Biochemist: What surface does this minibinder cover on the bacterial ECF RNA polymerase sigma factor SigW?

The target sequence is MDNGASSYLRFLSGDKEGFVDLVKEYNDGLILFLDSIIKDIHIAEEAADDTFLKLYTKKPAYKSDYSFKTWLYTIGRNTALNYLKQLKRNRYSPLEDFTYFSDDIDLESEYIQGERDLFIHQCIKALKNDYSEVLFLIYFEGFSNSEAARVMNKSQRQITQLLYRAKEALKKEMERRNNDGQI

The starting binder is MSDKEKEALELIRKYRARQVIVYVKDGKFVLWVLIPDRGGVLTEKDKERLKRVYKGLKKLIKEVLGEEQ

Predicted starting complex, target first:
């Protein structure tokens, strides 16, 4: 089974199908991750484009100390942070511009339980960027604290402290929205 | 834009799945998750991703609200 490192090494050896395999495997997940930081899906797509473009044109060396996914997300995060700096006075993530497919996809009911689950994702998106990011990495991408620390360029102790603060902030945001009757 | 950059972008965009936020129960949105849009069809890979997101969500809820802990 190909993994990211294997596909990238094939690409570096001249096999462009290695690059196609990386896009198929990682592009959608990378976009979702960068959106957790940028809070603008179109800009997150641009940042993901730039991340893969760097792989194609600059061919940076991959070190095997971490998984290819962790390494890729580190590069993507740096790209996203540069975009975020360029957006400093612009609108951040206006949810009213958000378009979604409402009736085209049907999931088995066992995967989704109740209106509370819907509400929590909205609350996470409302948090500070680092809070949204660390929650996404740990809980939705399944990264270990060590892997998240690598991606976010923090110590594991800093990740533990950030997770604590992010969960406290999430609790407060959930309570705020309950008091406003948005559930 | 260089020819190499154009070539790379063509490959990236050709194989990108469309980004979608999906909240689904009984035909209505229930869960805010970004899922590629493939004409309303979930692949096995999509279903596995949703299971992981749901499992992570349950764990996060337990830790934040103290339920089942």
């Amino acid at each position: 089974m190909d993994n990211g490192a294997s596909s990238y090494l094939r690409f570096l050896s001249g096999d462009k199908e290695g690059f196609v395999d990386l896009v198929k495997e990682y592009n959608d997940g990378l976009i979702l991750f960068l959106d957790s930081i940028i809070k603008d899906i179109h800009i997150a797509e641009e940042a993901a484009d730039d991340t893969f473009l760097k792989l194609y044109t600059k061919k940076p060396a991959y070190k095997s100390d971490y998984s290819f996914k962790t390494w890729l997300y580190t590069i993507g995060r740096n790209t996203a942070l540069n975009y975020l700096k360029q957006l400093k006075r612009n609108r951040y993530s206006p949810l009213e511009d958000f378009t979604y497919f409402s009736d085209d996809i049907d999931l088995e009911s066992e995967y989704i339980q109740g209106e509370r689950d819907l509400f929590i994702h909205q609350c996470i998106k409302a948090l500070k960027n680092d809070y949204s990011e660390v929650l996404f990495l740990i809980y939705f991408e399944g990264f270990s604290n060590s892997e998240a620390a690598r991606v976010m360029n923090k110590s594991q102790r800093q990740i533990t402290q950030l997770l604590y603060r992010a969960k406290e902030a999430l609790k407060k945001e959930m309570e705020r929205r309950n008091n406003d009757g948005q559930i | 834009m260089s020819d190499k950059e154009k070539e790379a972008l063509e490959l990236i965009r050709k194989y990108r799945a469309r980004q979608v936020i999906v909240y689904v129960k009984d035909g209505k949105f229930v869960l805010w998750v970004l899922i590629p849009d493939r004409g309303g069809v979930l692949t096995e890979k999509d279903k596995e991703r949703l299971k992981r997101v749901y499992k992570g969500l349950k764990k996060l809820i337990k830790e934040v609200l103290g339920e089942e802990q």

Structural biologist: It covers hydrophobic patches edged with charges. The binder's first helix lies on target F19, F52 and Y56, its two strands reach target F98, F101 and H121, and its second helix meets target Y139, F140 and L170. All structures and binding effects here are computed, not measured. Each variant is compared with the parent, the best design so far.

Biochemist: Does R to K at position 49, with E to D at 63, gain or lose affinity?

Structural biologist: Neither; predicted affinity is conserved, and the parent stays. Both substitutions keep their charge in the second helix. Position 49 switches its salt bridge from target E141 to D28. The shorter aspartate still hydrogen-bonds to target Y139 but loses the bridge to K167. The pose shifts, and new strand contacts may compensate.

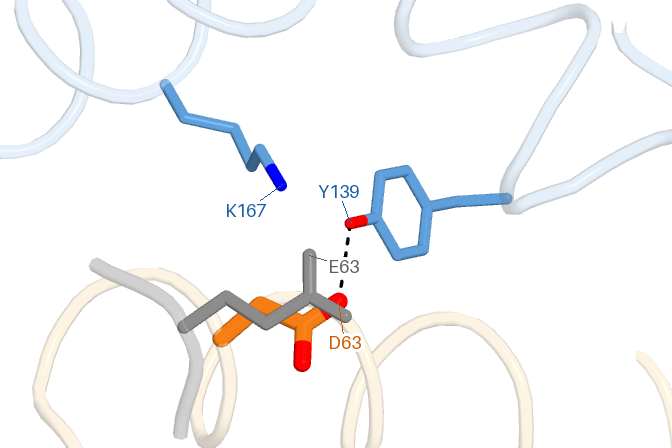
E to D at position 63, with the old side chain gray, the new orange, and target Y139 and K167 blue. Dashes in these pictures mark polar contacts in a single prediction; only those that persist from model to model count as bonds in the text.

Biochemist: Is binding preserved with Q to R at position 19 and L to Y at 31?

Structural biologist: Preserved and improved, by prediction, so both carry forward. In the first strand, arginine gives up glutamine's contact with target I41 and finds no stable partner. In the second, leucine only grazes target D117 and H121, whereas tyrosine rests against I112. The larger ring may bury more surface, but the pose also moves, and neither substitution is tested alone.

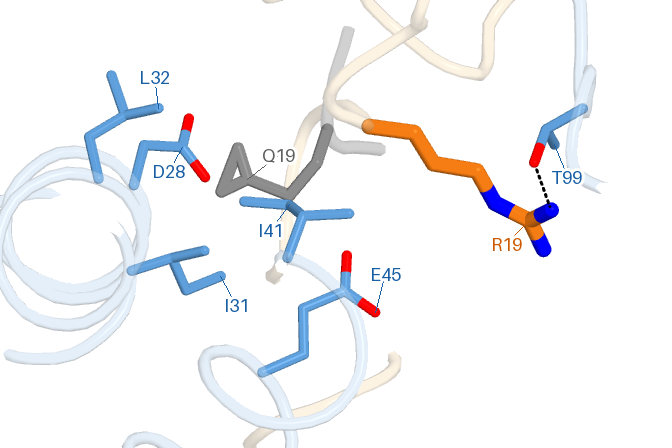
Q to R at position 19, with target I41 and E45.

Biochemist: How do R to Y at position 52 and L to M at 57 alter recognition?

Structural biologist: Predicted recognition worsens, so both are dropped. On the second helix, tyrosine replaces a glancing contact with target Y139 by packing along F140, E141 and G142, with a hydrogen bond to the G142 backbone. Methionine keeps target I120, H121 and F140 but loses D117. Removing a positive charge or adding flexibility at 57 might outweigh the new contacts.

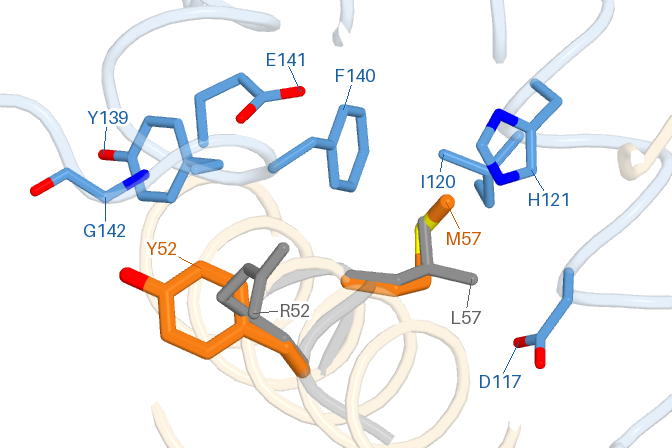
R to Y at position 52 and L to M at 57, with target D117, F140 and E141.

Biochemist: Does affinity rise or fall with K to E at position 4, L to I at 11 and I to S at 21?

Structural biologist: Predicted affinity rises, making this the parent. In the first helix, glutamate turns a likely repulsion from target K59 into a salt bridge, while isoleucine keeps target F19 and trades Y56 for V20. Serine, in the first strand, gives up packing against target F101. The charge reversal is an appealing explanation, though its share cannot be separated.

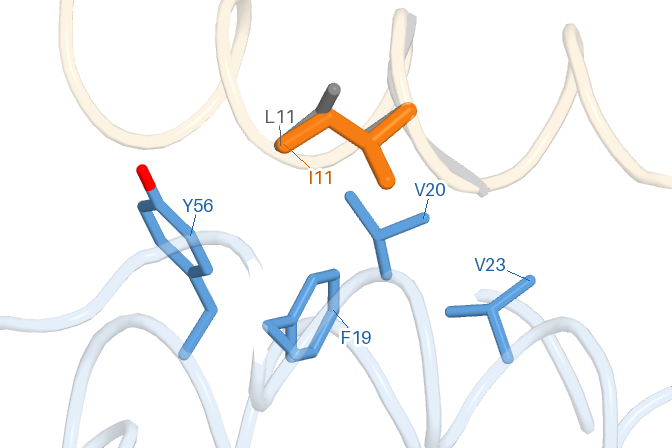
L to I at position 11, with target F19, V20 and Y56.

Biochemist: Does binding survive K to P at position 28?

Structural biologist: It is predicted to improve, and proline is kept. Lysine has no settled contact from this loop between the strands, whereas proline makes a main-chain hydrogen bond with target L118. The pose shifts, and binder Y23 pairs its backbone with target T99 and F101. Proline probably restricts the loop to a shape that suits strand pairing.

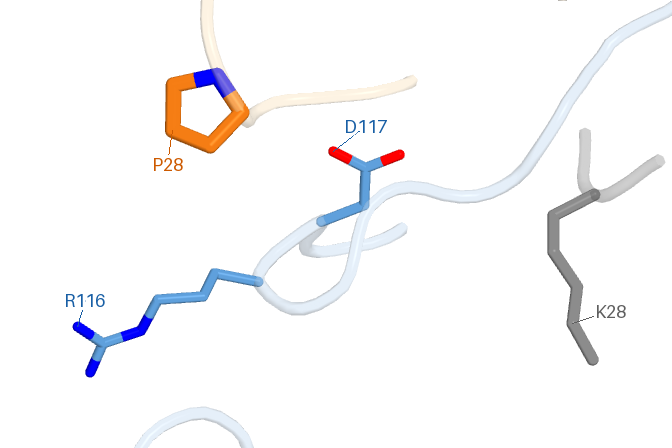
K to P at position 28, the old binder overlaid on the new pose, with target R116 and D117.

Biochemist: What happens to recognition with E to S at position 7 and L to F at both 42 and 50?

Structural biologist: Modelled recognition is about the same, and the parent stands. Serine loses the first helix's salt bridge to target K16 and hydrogen bond to Y56. Loop position 42 lets go of target F101 and L107, while 50, in the second helix, keeps F101. The contacts do not explain why these losses cost so little.

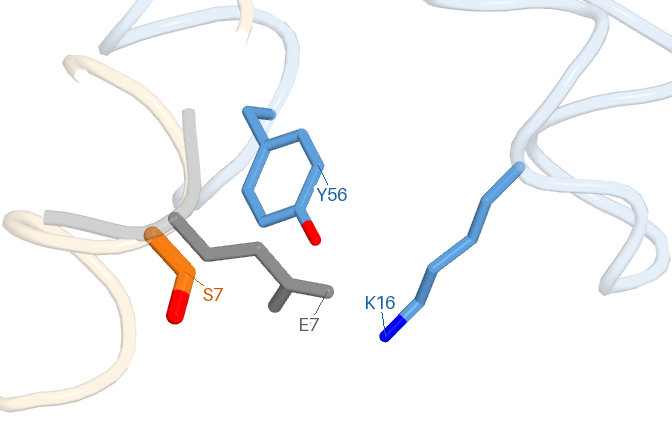
E to S at position 7, with target K16 and Y56.

Biochemist: Is affinity gained or lost with S to I at position 21, V to I at 24 and L to E at 65?

Structural biologist: Computed affinity holds level, and none is adopted. In the first strand, position 21 loses backbone hydrogen bonds to target D97 and T99, and 24 leaves F101. Glutamate at the second helix's end loosens the contact with target M174, but binder V64 picks up that methionine, perhaps compensating.

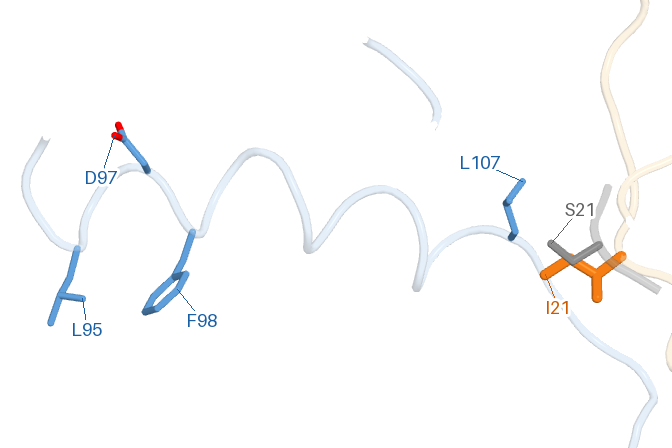
S to I at position 21, with target D97 and F98.

Biochemist: Is binding maintained with Y to H at position 31 and L to D at 34?

Structural biologist: Yes, essentially, in the prediction; the parent is unchanged. Histidine keeps target H121 and F140 but loses I120, and aspartate keeps target L32 but loses I41. These second-strand positions seem to tolerate more polar side chains while some packing remains.

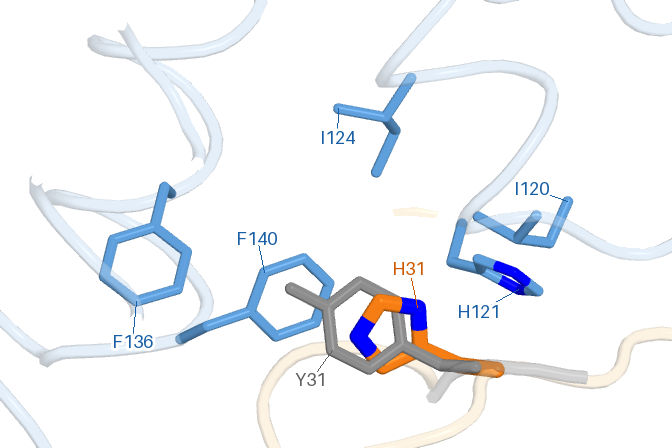
Y to H at position 31, with target I120, H121 and F140.

Biochemist: How do A to P at position 17 and V to I at 64 affect recognition?

Structural biologist: Predicted recognition improves, and both join the parent. Loop position 17 goes from no lasting contact to brushing target D28. In the second helix, valine reaches target K167 and K171, and isoleucine adds L170 and M174. Its extra carbon plausibly fills this hydrophobic patch better, although proline may also help by stiffening the loop.

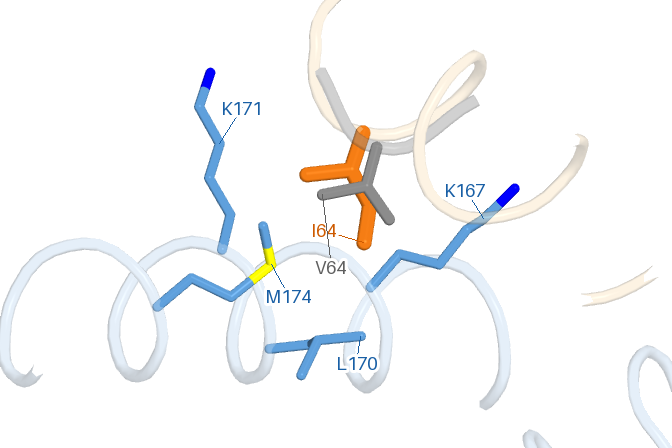
V to I at position 64, with target K167, L170, K171 and M174.

Biochemist: Does R to K at position 19, with Y to I at 31, raise or lower affinity?

Structural biologist: It lowers predicted affinity, so the parent stays. By now binder R19 both lies against target E45 and forms a salt bridge with it; lysine keeps only the bridge. Isoleucine loses target I120, but so does the tolerated histidine. The cost may therefore lie in losing the flat ring or arginine's packing.

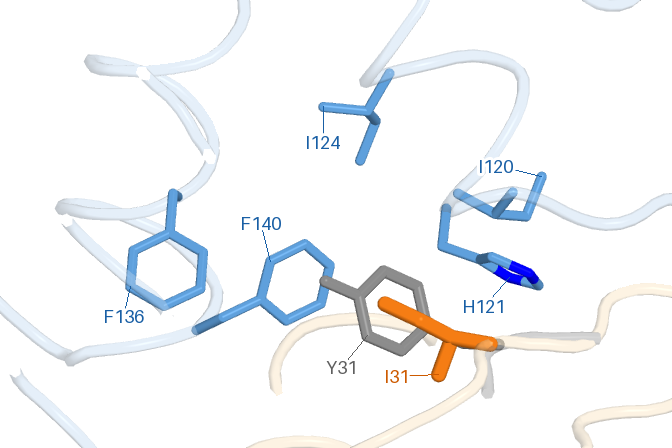
Y to I at position 31, with target I120, H121 and F140.

Biochemist: Is binding preserved with S to I at position 21, Y to F at 31 and W to E at 32?

Structural biologist: No, predicted binding is reduced, and the variant is set aside. Position 21 has little contact to lose, and phenylalanine keeps tyrosine's partners while adding target F136. Glutamate holds target H121 but gives up tryptophan's packing against E108, Y111 and F119. A negative charge near target E108 could be unfavorable, though nothing isolates it.

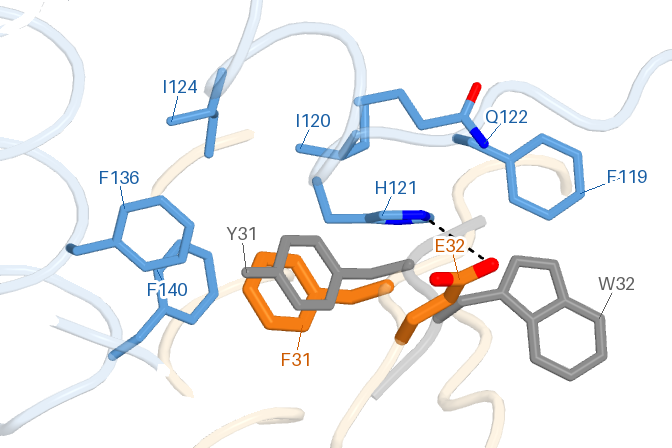
W to E at position 32 and Y to F at 31, with target F119, H121 and F136.

Biochemist: How does recognition respond to R to K at position 19, Y to I at 31 and I to A at 64?

Structural biologist: It worsens sharply in the model, and none is kept. All three positions retain only faint contacts, and the bridge to target E45 disappears. Alanine is the only difference from the earlier lysine and isoleucine variant, so it accounts for the further drop, probably because it is too small to fill the patch around target L170 and M174.

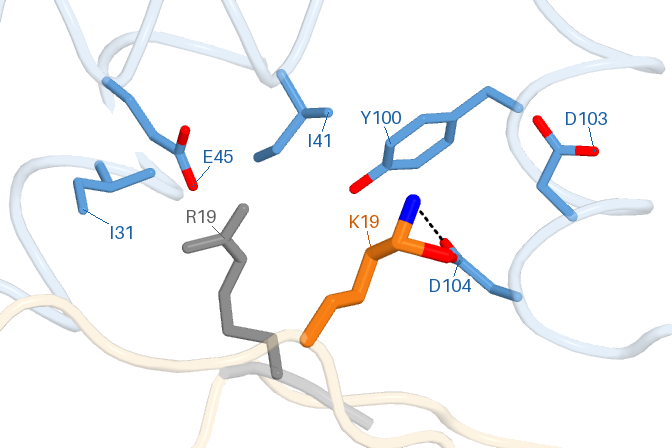
R to K at position 19, with target I41, E45 and Y100.

Biochemist: Does Y to Q at position 15 gain or lose affinity?

Structural biologist: Neither; expected affinity is conserved, and tyrosine stays. This first-helix position keeps target K24 and exchanges V20 for V23, suggesting that an aromatic ring is dispensable here.

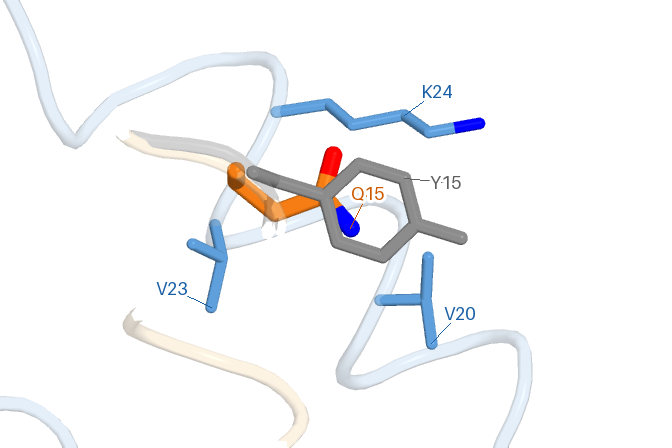
Y to Q at position 15, with target V20, V23 and K24.

Biochemist: Does binding hold with R to E at position 16, F to M at 29 and L to N at 60?

Structural biologist: No, predicted binding falls steeply, and the parent remains. The variant cannot be placed reliably, so its contacts are unknown. In the parent, loop residue R16 forms a salt bridge with target D49, strand residue F29 meets target L118, I120 and M174, and helical L60 sits against target Y139, F140 and L170. Charge repulsion and lost hydrophobic packing are both plausible causes.

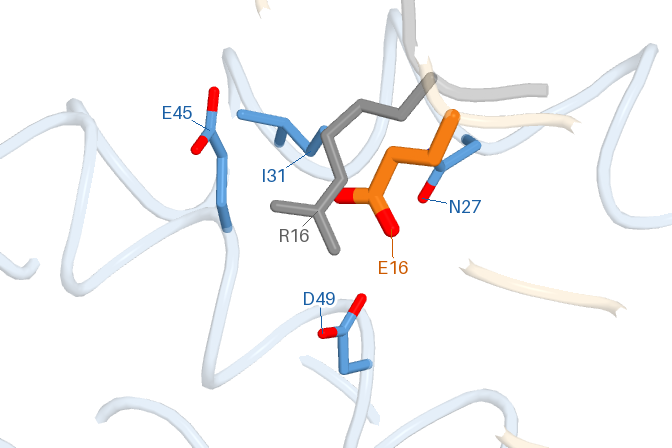
R to E at position 16, with target I31, E45 and D49.

Biochemist: How do A to I at position 8 and V to W at 30 change recognition?

Structural biologist: Computed recognition is far worse, so neither carries forward. Isoleucine adds target F19 and L53 to alanine's contact with Y56. Tryptophan trades valine's packing partners for target I112 and loses the backbone bond to L118. The binder shifts, breaking salt bridges to target K16 and K59, which suggests too much bulk at one or both sites.

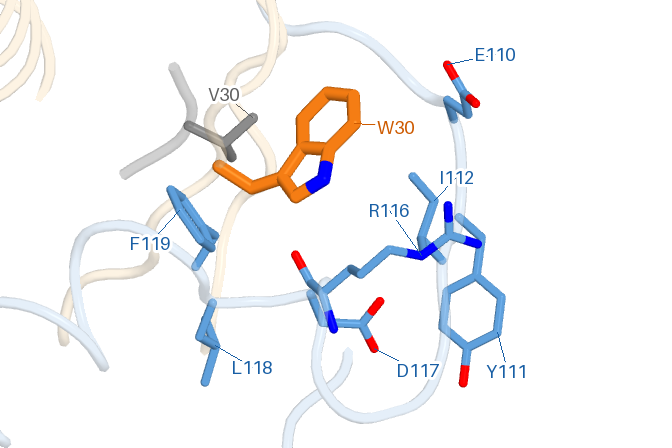
V to W at position 30, with target Y111, I112 and L118.

Biochemist: Does affinity go up or down with V to A at position 53?

Structural biologist: Predicted affinity drops greatly, and valine stays. From the second helix, valine presses against target F140, which alanine scarcely reaches. The second strand also loses contacts with target Y111 and I41. This lone substitution probably leaves a cavity that unsettles the surrounding packing.

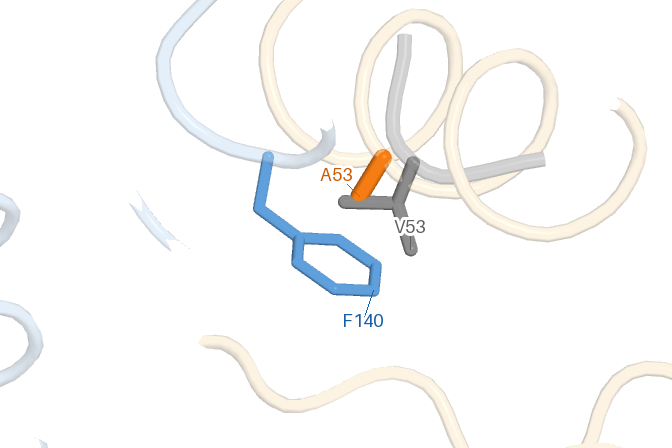
V to A at position 53, with target F140.

Biochemist: Is binding preserved with V to I at position 24, W to Q at 32 and L to Y at 34?

Structural biologist: Preserved and improved in the prediction, so all three strand substitutions are kept. Isoleucine reaches target F101, where the parent's valine has no regular partner. Glutamine retains only target H121, and tyrosine keeps leucine's partners, target L32 and I41. Tryptophan is evidently dispensable here, but credit is uncertain: the same isoleucine appears earlier in a variant with no gain.

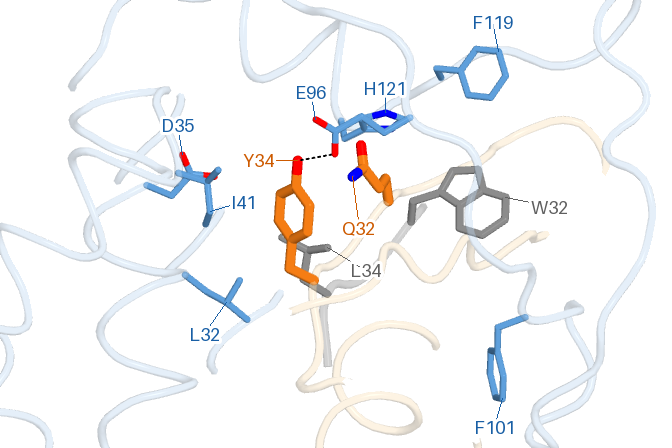
W to Q at position 32 and L to Y at 34, with target L32, I41 and H121.

Biochemist: Which design is best overall?

Structural biologist: That last variant, which has a confidently modelled interface and is predicted to bind far better than the start.

Its sequence is MSDEEKEALEIIRKYRPRRVSVYIKDGPFVYQVYIPDRGGVLTEKDKERLKRVYKGLKKLIKEILGEEQ

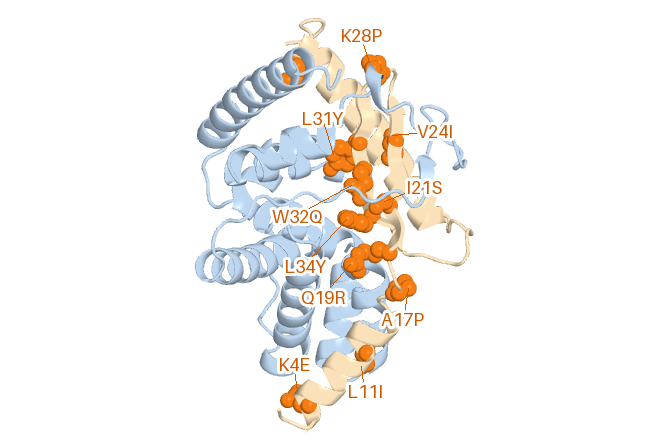
The final complex, with the target pale blue, the binder pale orange and side chains that differ from the start as orange spheres.

Biochemist: So what does this target want from a binder?

Structural biologist: The predictions favor well-fitted hydrophobic side chains on the second helix: V53 against target F140, and L60 and I64 around target L170. They favor strands that pair with the target's backbone, with proline at binder position 28 and probably a compact residue at 30, a ring at 31 and an uncharged residue at 32. They also favor complementary charges: binder E4 facing target K59, and binder R16 and R19 facing target D49 and E45.

Binder positions 15 and 34 appear permissive. The clearest thing to avoid is alanine at 53 or 64. Combined substitutions also caution against extra bulk at 8 and 30, acidic residues at 16 and 32, and a polar residue at 60.